Scientist: The binder covers a largely helical surface of a DUF6538 domain-containing protein from Devosia, where nonpolar side chains lie among charged ones.

The target sequence is MIHQRGPVFWFCKSVPVDLVDRLGHSDIRRSLRTSNARVARQRAWTLVLLVEDAFAVLRDEGLSPGARDALSAVLDHVMDDFDRKGSQWSSS

The starting 90-residue minibinder is MSALSLAVANLIPAIPSLSKKEVEKELERLIRGLRGLKTKKDARDAFFFLLIAIRLFRRVHKATEREFQKLVNMARREYRQAIKKIEAAQ

Co-folded model of the target and the binder:
Amino acid sequence: MIHQRGPVFWFCKSVPVDLVDRLGHSDIRRSLRTSNARVARQRAWTLVLLVEDAFAVLRDEGLSPGARDALSAVLDHVMDDFDRKGSQWSSS
Amino acid sequence: MSALSLAVANLIPAIPSLSKKEVEKELERLIRGLRGLKTKKDARDAFFFLLIAIRLFRRVHKATEREFQKLVNMARREYRQAIKKIEAAQ
């Protein structure tokens, strides 16, 4: 799920075989933009939840060729929000 | 990215910080916004973002299956209406 690549940690998740054609990639990779392992694990866990929900949506709705760009946009927006506000994924 | 998609993208990271009732209300409001979209691409992207947000709402606030299906069915209906409207305007 995460590994260190140079000075920062990276998120990596395999795309299920049934979704590879719709997403155009066999895995999803994002820099976690941190050298702190605790922060990296928290960010990666949040991304896992988002990606799993996106996979379920693709399976349930059969959404068409735009899904790759839309998924990338959501992931990038959430990563940018982490930088602005810090992680806030705990339920109260 | 459409304004609707951006609004949904902004809601997603806020879901854990808002109450269950506040998130449900915001989701319903944003779902109704699908009717105003003018391209199939924008409607599809916003629908995708909304379905992710609805699933996250269920996970974070432990929505019941009935509450979850209500929002999904509402989003599906609004999406189909948006597509019909866009196609009629072509």
């Amino acid at each position: 799920m995460i590994h260190q690549r140079g000075p920062v940690f990276w998120f990596c998740k395999s795309v299920p075989v049934d979704l590879v054609d719709r997403l155009g990639h066999s895995d999803i990779r994002r820099s976690l933009r941190t050298s702190n392992a605790r922060v990296a694990r928290q960010r990666a866990w949040t991304l896992v939840l988002l990606v799993e929900d996106a996979f379920a949506v693709l399976r349930d709705e059969g959404l068409s060729p735009g899904a790759r760009d839309a998924l990338s946009a959501v992931l990038d927006h959430v990563m940018d929000d982490f930088d602005r506000k810090g992680s806030q994924w705990s339920s109260s | 990215m459409s304004a609707l998609s951006l609004a949904v993208a902004n809601l997603i990271p806020a879901i854990p910080s808002l109450s269950k009732k506040e998130v449900e209300k915001e989701l319903e409001r944003l779902i109704r916004g699908l009717r105003g979209l003018k391209t199939k691409k924008d409607a599809r992207d916003a629908f995708f973002f909304l379905l992710i947000a609805i699933r996250l709402f269920r996970r974070v606030h432990k929505a019941t299956e009935r509450e979850f299906q209500k929002l999904v069915n509402m989003a599906r209906r609004e999406y189909r209406q948006a597509i019909k409207k866009i196609e009629a305007a072509q």

Colleague: It meets that surface mainly through helices 1 and 3. All structures and outcomes here are computed, and none comes from an experiment.

Scientist: Is L6I+R76Y a better binder, a worse one, or equivalent?

Colleague: Far worse, by prediction. In the parent sequence, Leu6 in helix 1 grazes target His77, and Arg76 in helix 4 forms a salt bridge with target Glu61. The variant has no reliable modelled placement. Losing the charge pair is a plausible cause, but the mutations come together.

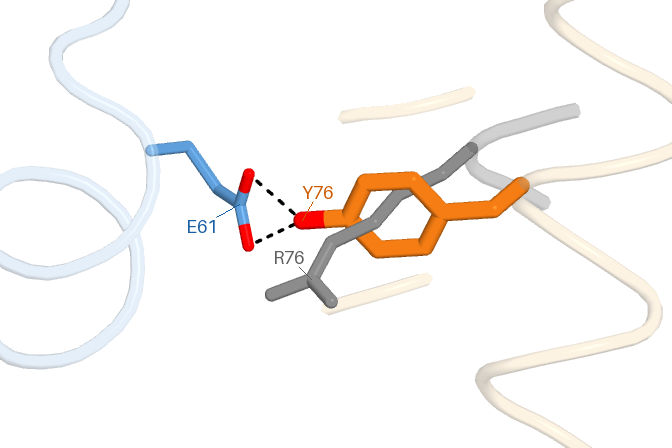
R76Y beside target Glu61, with the old side chain gray, the new one orange and target residues blue. The close-ups each come from a single predicted structure, whose polar contacts are dashed; a bond that most other predictions lack is treated as absent in the text.

Scientist: How does I52P+L56R affect binding strength?

Colleague: Predicted strength drops sharply. These helix 3 residues originally rest against target Ala54 and Trp89, respectively, and the variant finds no dependable pose. Proline may disrupt the helix, and arginine puts charge at a nonpolar contact; either could be responsible.

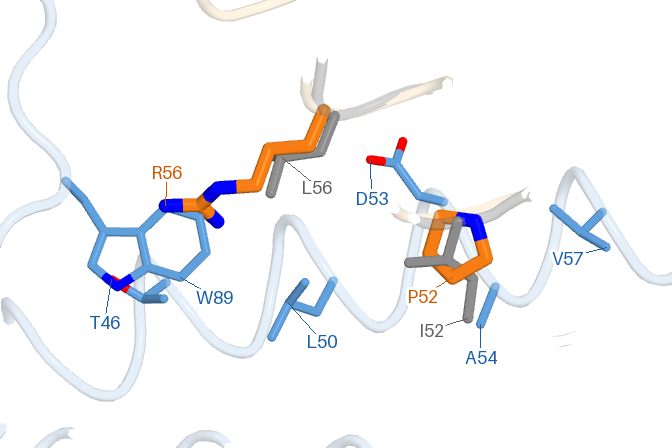
I52P+L56R overlaid on the parent's pose, near target Ala54 and Trp89.

Scientist: Can I12H out-bind the parent sequence?

Colleague: No, the predictions tie. Ile12 in helix 1 only brushes target Leu50, Val74, Val78 and Trp89, and histidine just reaches Leu50. Gains and losses elsewhere may offset each other.

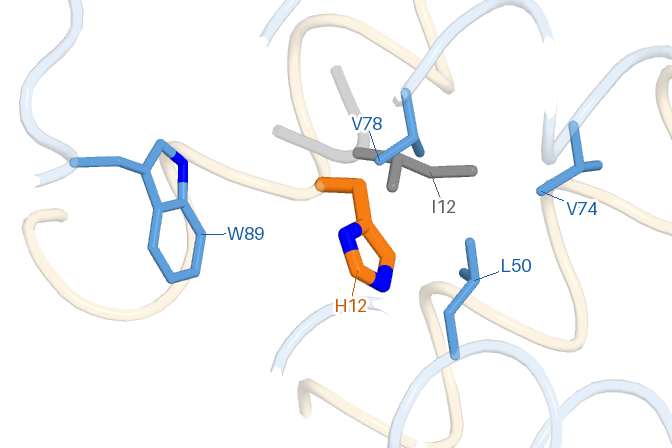
I12H with target Leu50, Val74, Val78 and Trp89.

Scientist: Could I12Y weaken the interaction?

Colleague: Unlikely; it is expected to stay similar. Tyrosine turns a glancing contact with target Leu50 into real packing, but the binder loses contacts with target Ala70 and Trp89 while gaining others.

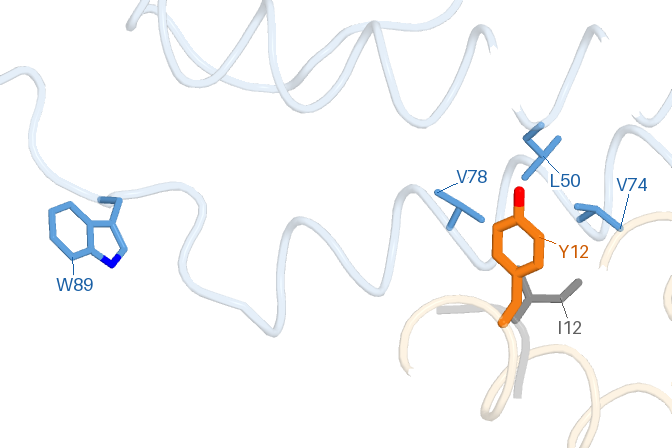
I12Y near target Leu50, Val74, Val78 and Trp89.

Scientist: Does binding rise after A9M+L51M?

Colleague: Yes, predicted binding rises, and this becomes the parent sequence. Ala9 in helix 1 lies against target His77. Methionine also reaches Ala73 and Val74, and its backbone hydrogen-bonds to His77. In helix 3, Met51 keeps leucine's contacts with target Val57 and Glu61. The extra nonpolar coverage suggests Met9 contributes, though neither mutation is isolated.

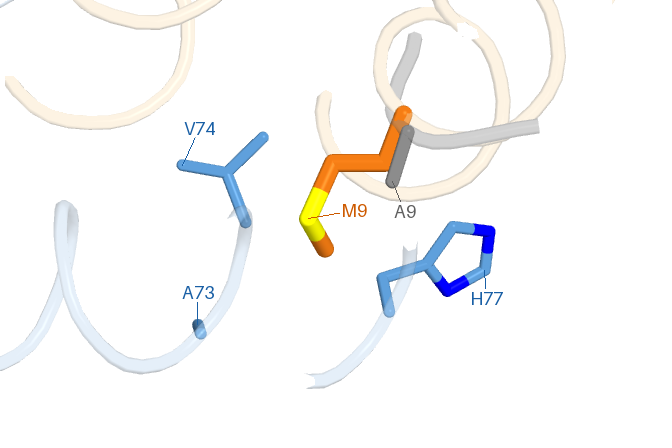
A9M with target Ala73, Val74 and His77.

Scientist: Does I12Y improve complementarity in this new background?

Colleague: No, modelled binding is essentially unchanged. Tyrosine settles against target Leu50 and Val78, which isoleucine only skims. The contacts don't explain why that brings no benefit.

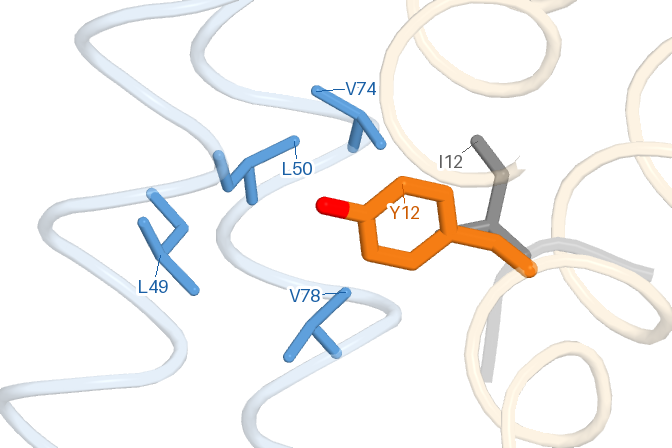
I12Y among target Leu49, Leu50, Val74 and Val78.

Scientist: Is P13V better, worse or equivalent?

Colleague: Better in the prediction, so it is carried forward. Pro13 in helix 1 contacts target Asp81. Valine keeps that, adds target Val78 and makes a backbone hydrogen bond to target Lys85. Its branched, nonpolar side chain probably suits Val78, and removing proline may also relax the helix.

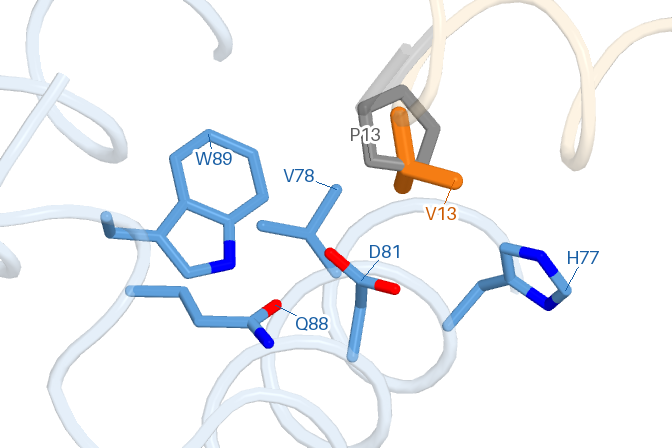
P13V with target His77, Val78, Asp81, Gln88 and Trp89.

Scientist: What does I52V+R76D do to binding strength?

Colleague: It is predicted to fall steeply. Binder Ile52 now touches target Asp53 and Ala54, while the shorter valine keeps only Ala54. Asp76 replaces the salt bridge with a negative charge close to target Glu61, and binder Met51 loses Glu61 too. Repulsion is a likely contributor, but reduced packing may share the blame.

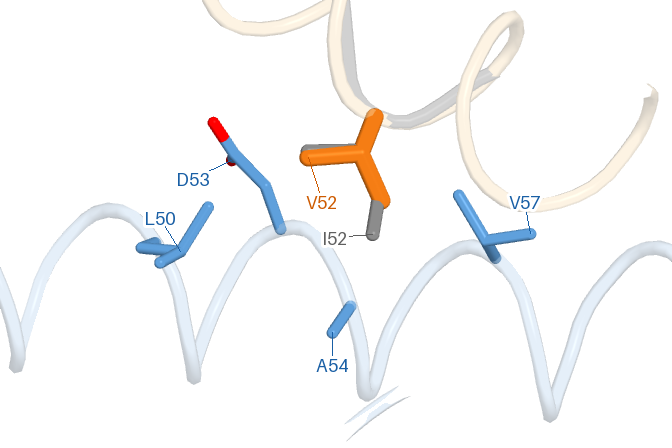
I52V with target Leu50, Asp53, Ala54 and Val57.

Scientist: Can N10D beat the parent sequence?

Colleague: No, they come out level in the prediction. Asn10 in helix 1 hydrogen-bonds to target His77, and so does aspartate. Both offer an oxygen acceptor at similar reach, which may explain the tie.

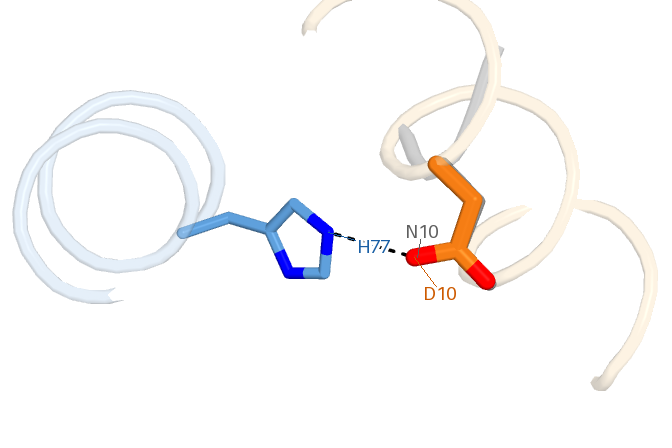
N10D beside target His77.

Scientist: Could N10D+F49Y weaken binding?

Colleague: Probably not; predicted binding stays similar. Asp10 retains the bond to target His77. In helix 3, Tyr49 keeps phenylalanine's packing against target Ala70 and Val74 and adds a hydrogen bond to Ala70's backbone, while binder Ile52 slips off target Asp53.

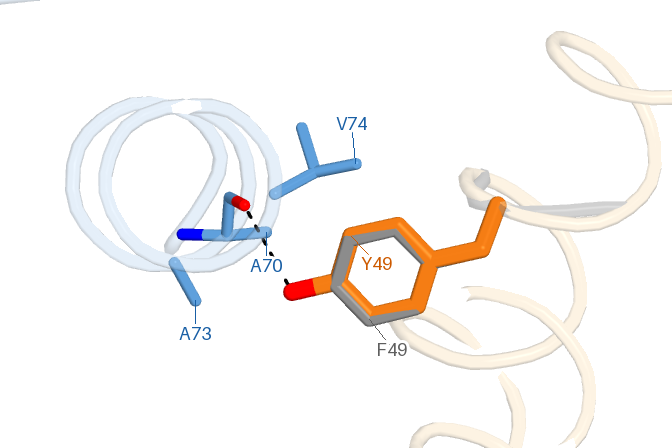
F49Y, from the double mutant, with target Ala70, Ala73 and Val74.

Scientist: Does binding rise with F49Y alone?

Colleague: No, the prediction stays flat. The same packing and new hydrogen bond appear. That bond may merely repay the cost of taking the hydroxyl out of water.

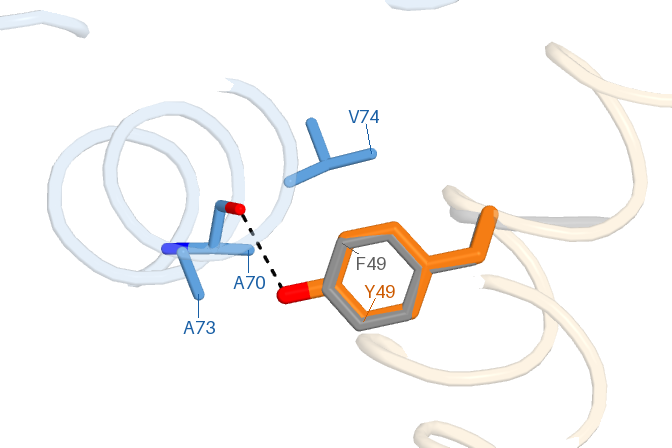
F49Y alone with target Ala70, Ala73 and Val74.

Scientist: Does L6I+F48Y improve the fit?

Colleague: No, predicted binding worsens. Binder Phe48 in helix 3 nestles among target Ala54, Val57, Leu58, Leu63, Ala70 and Leu71. Tyrosine loses Ala54 and Leu71, Ile6 has no lasting target contact, and binder Ile52 leaves target Asp53. A hydroxyl may sit poorly in this nonpolar pocket, though L6I could contribute.

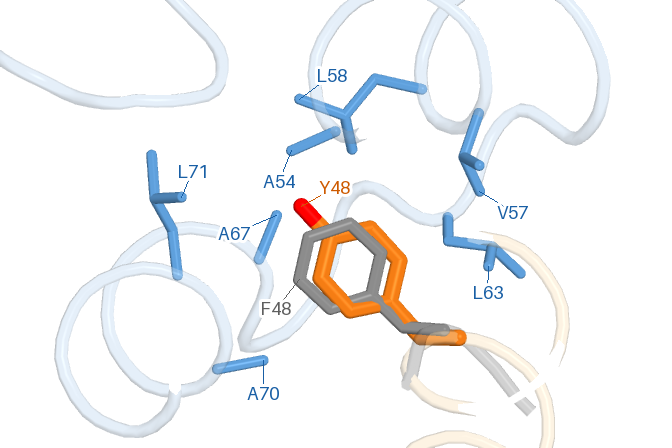
F48Y among target Ala54, Val57, Leu58, Leu63, Ala70 and Leu71.

Scientist: How does R44L compare: better, worse or equivalent?

Colleague: Equivalent, as computed. Arg44 in helix 3 hydrogen-bonds to the backbone of Pro65 in a target loop, whereas leucine leans on neighboring Gly66. Binder Ile52 again loses target Asp53, so neither that contact nor the hydrogen bond seems essential.

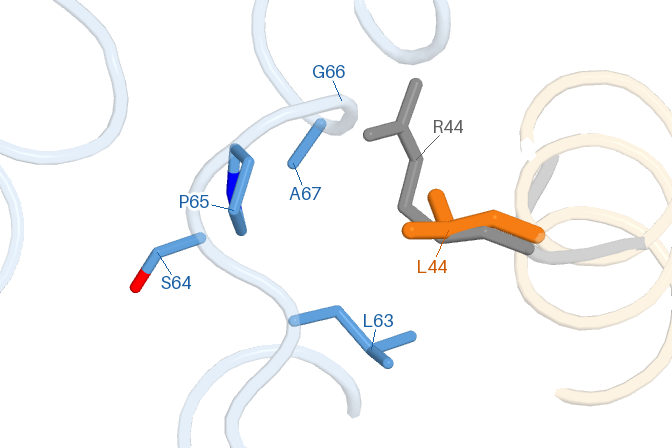
R44L beside the target loop around Pro65 and Gly66.

Scientist: What impact does L6Y have on binding strength?

Colleague: Predicted strength is unaffected. Leucine's faint contact with target His77 gives way to a tyrosine with no consistent partner, suggesting that this position is peripheral.

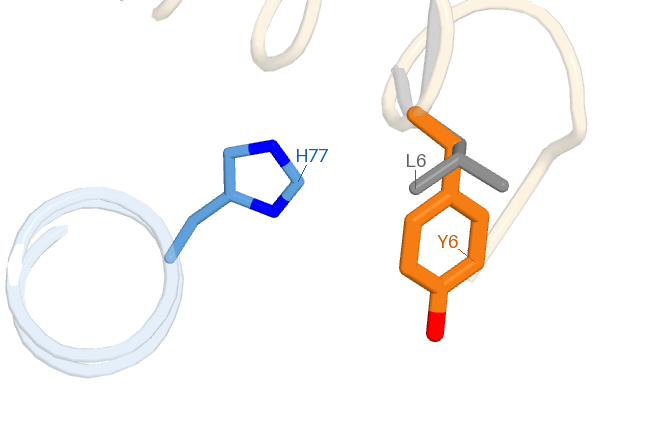
L6Y near target His77.

Scientist: Can N10D+F48I out-bind the parent sequence?

Colleague: No, it is predicted to fall short. Asp10 still bonds to target His77, but Ile48 holds only target Leu63 and Ala70, and binder Ile52 loses target Asp53. Since N10D alone makes little difference, F48I is the likely cause. Isoleucine is nonpolar but apparently lacks the ring's size and shape.

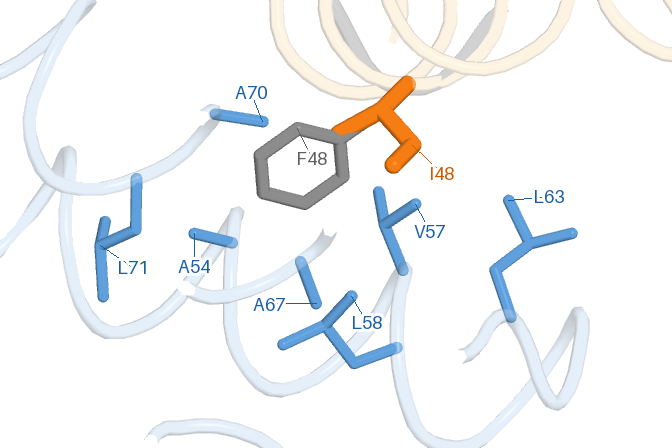
F48I among target Ala54, Val57, Leu58, Leu63, Ala70 and Leu71.

Scientist: Could F49V weaken the interaction?

Colleague: Unlikely; it should stay similar in computed terms. Valine keeps target Val74 but gives up Ala70, and binder Ile52 loses target Asp53. Binder Met1 and Val13 pick up target Ala73 and Trp89, respectively, perhaps compensating.

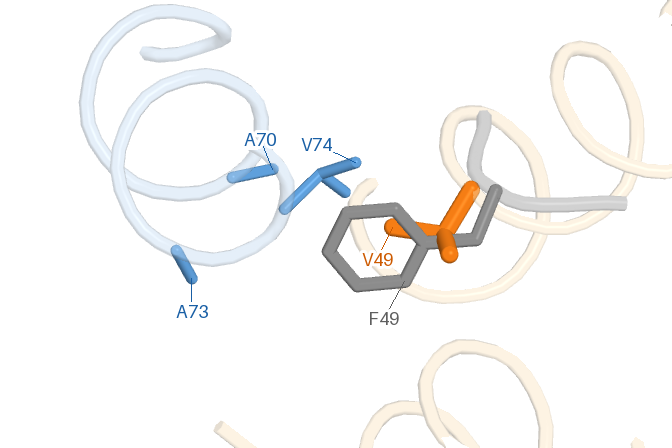
F49V with target Ala70, Ala73 and Val74.

Scientist: Which design is best overall?

Colleague: The one carrying A9M+P13V+L51M, which is predicted to bind far better than the start, with a confidently modelled interface.

Its sequence is MSALSLAVMNLIVAIPSLSKKEVEKELERLIRGLRGLKTKKDARDAFFFLMIAIRLFRRVHKATEREFQKLVNMARREYRQAIKKIEAAQ

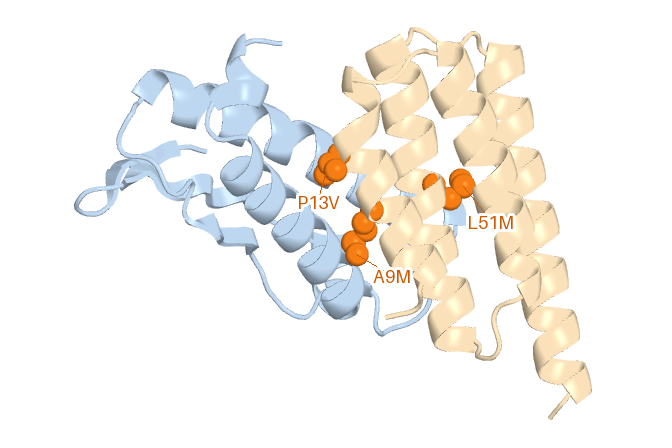
The final complex, with the target pale blue, the binder pale orange and the mutated side chains as orange spheres.

Scientist: What does this target want from a binder?

Colleague: The predictions favor phenylalanine at binder position 48, filling the nonpolar pocket around target Val57, Leu58 and Leu71, with Phe47, Met51 and Ile52 packed nearby. In helix 1, they favor valine over proline at 13, against target Val78, and a long nonpolar side chain at 9, across target Ala73 and Val74, although Met9 is only assessed alongside Met51. Asparagine or aspartate at 10 can hydrogen-bond to target His77.

Positive binder residues match the target's acidic ones: Arg55 with Asp60, Arg59 with Asp53 and Arg76 with Glu61. The first two are never mutated, so their importance is inferred from structure.

Binder positions 6, 12, 44 and 49 tolerate some substitutions without predicted gain. The predictions argue against tyrosine or isoleucine at 48, losing the positive charge at 76, and proline at 52 with arginine at 56, though each of these warnings comes from paired mutations.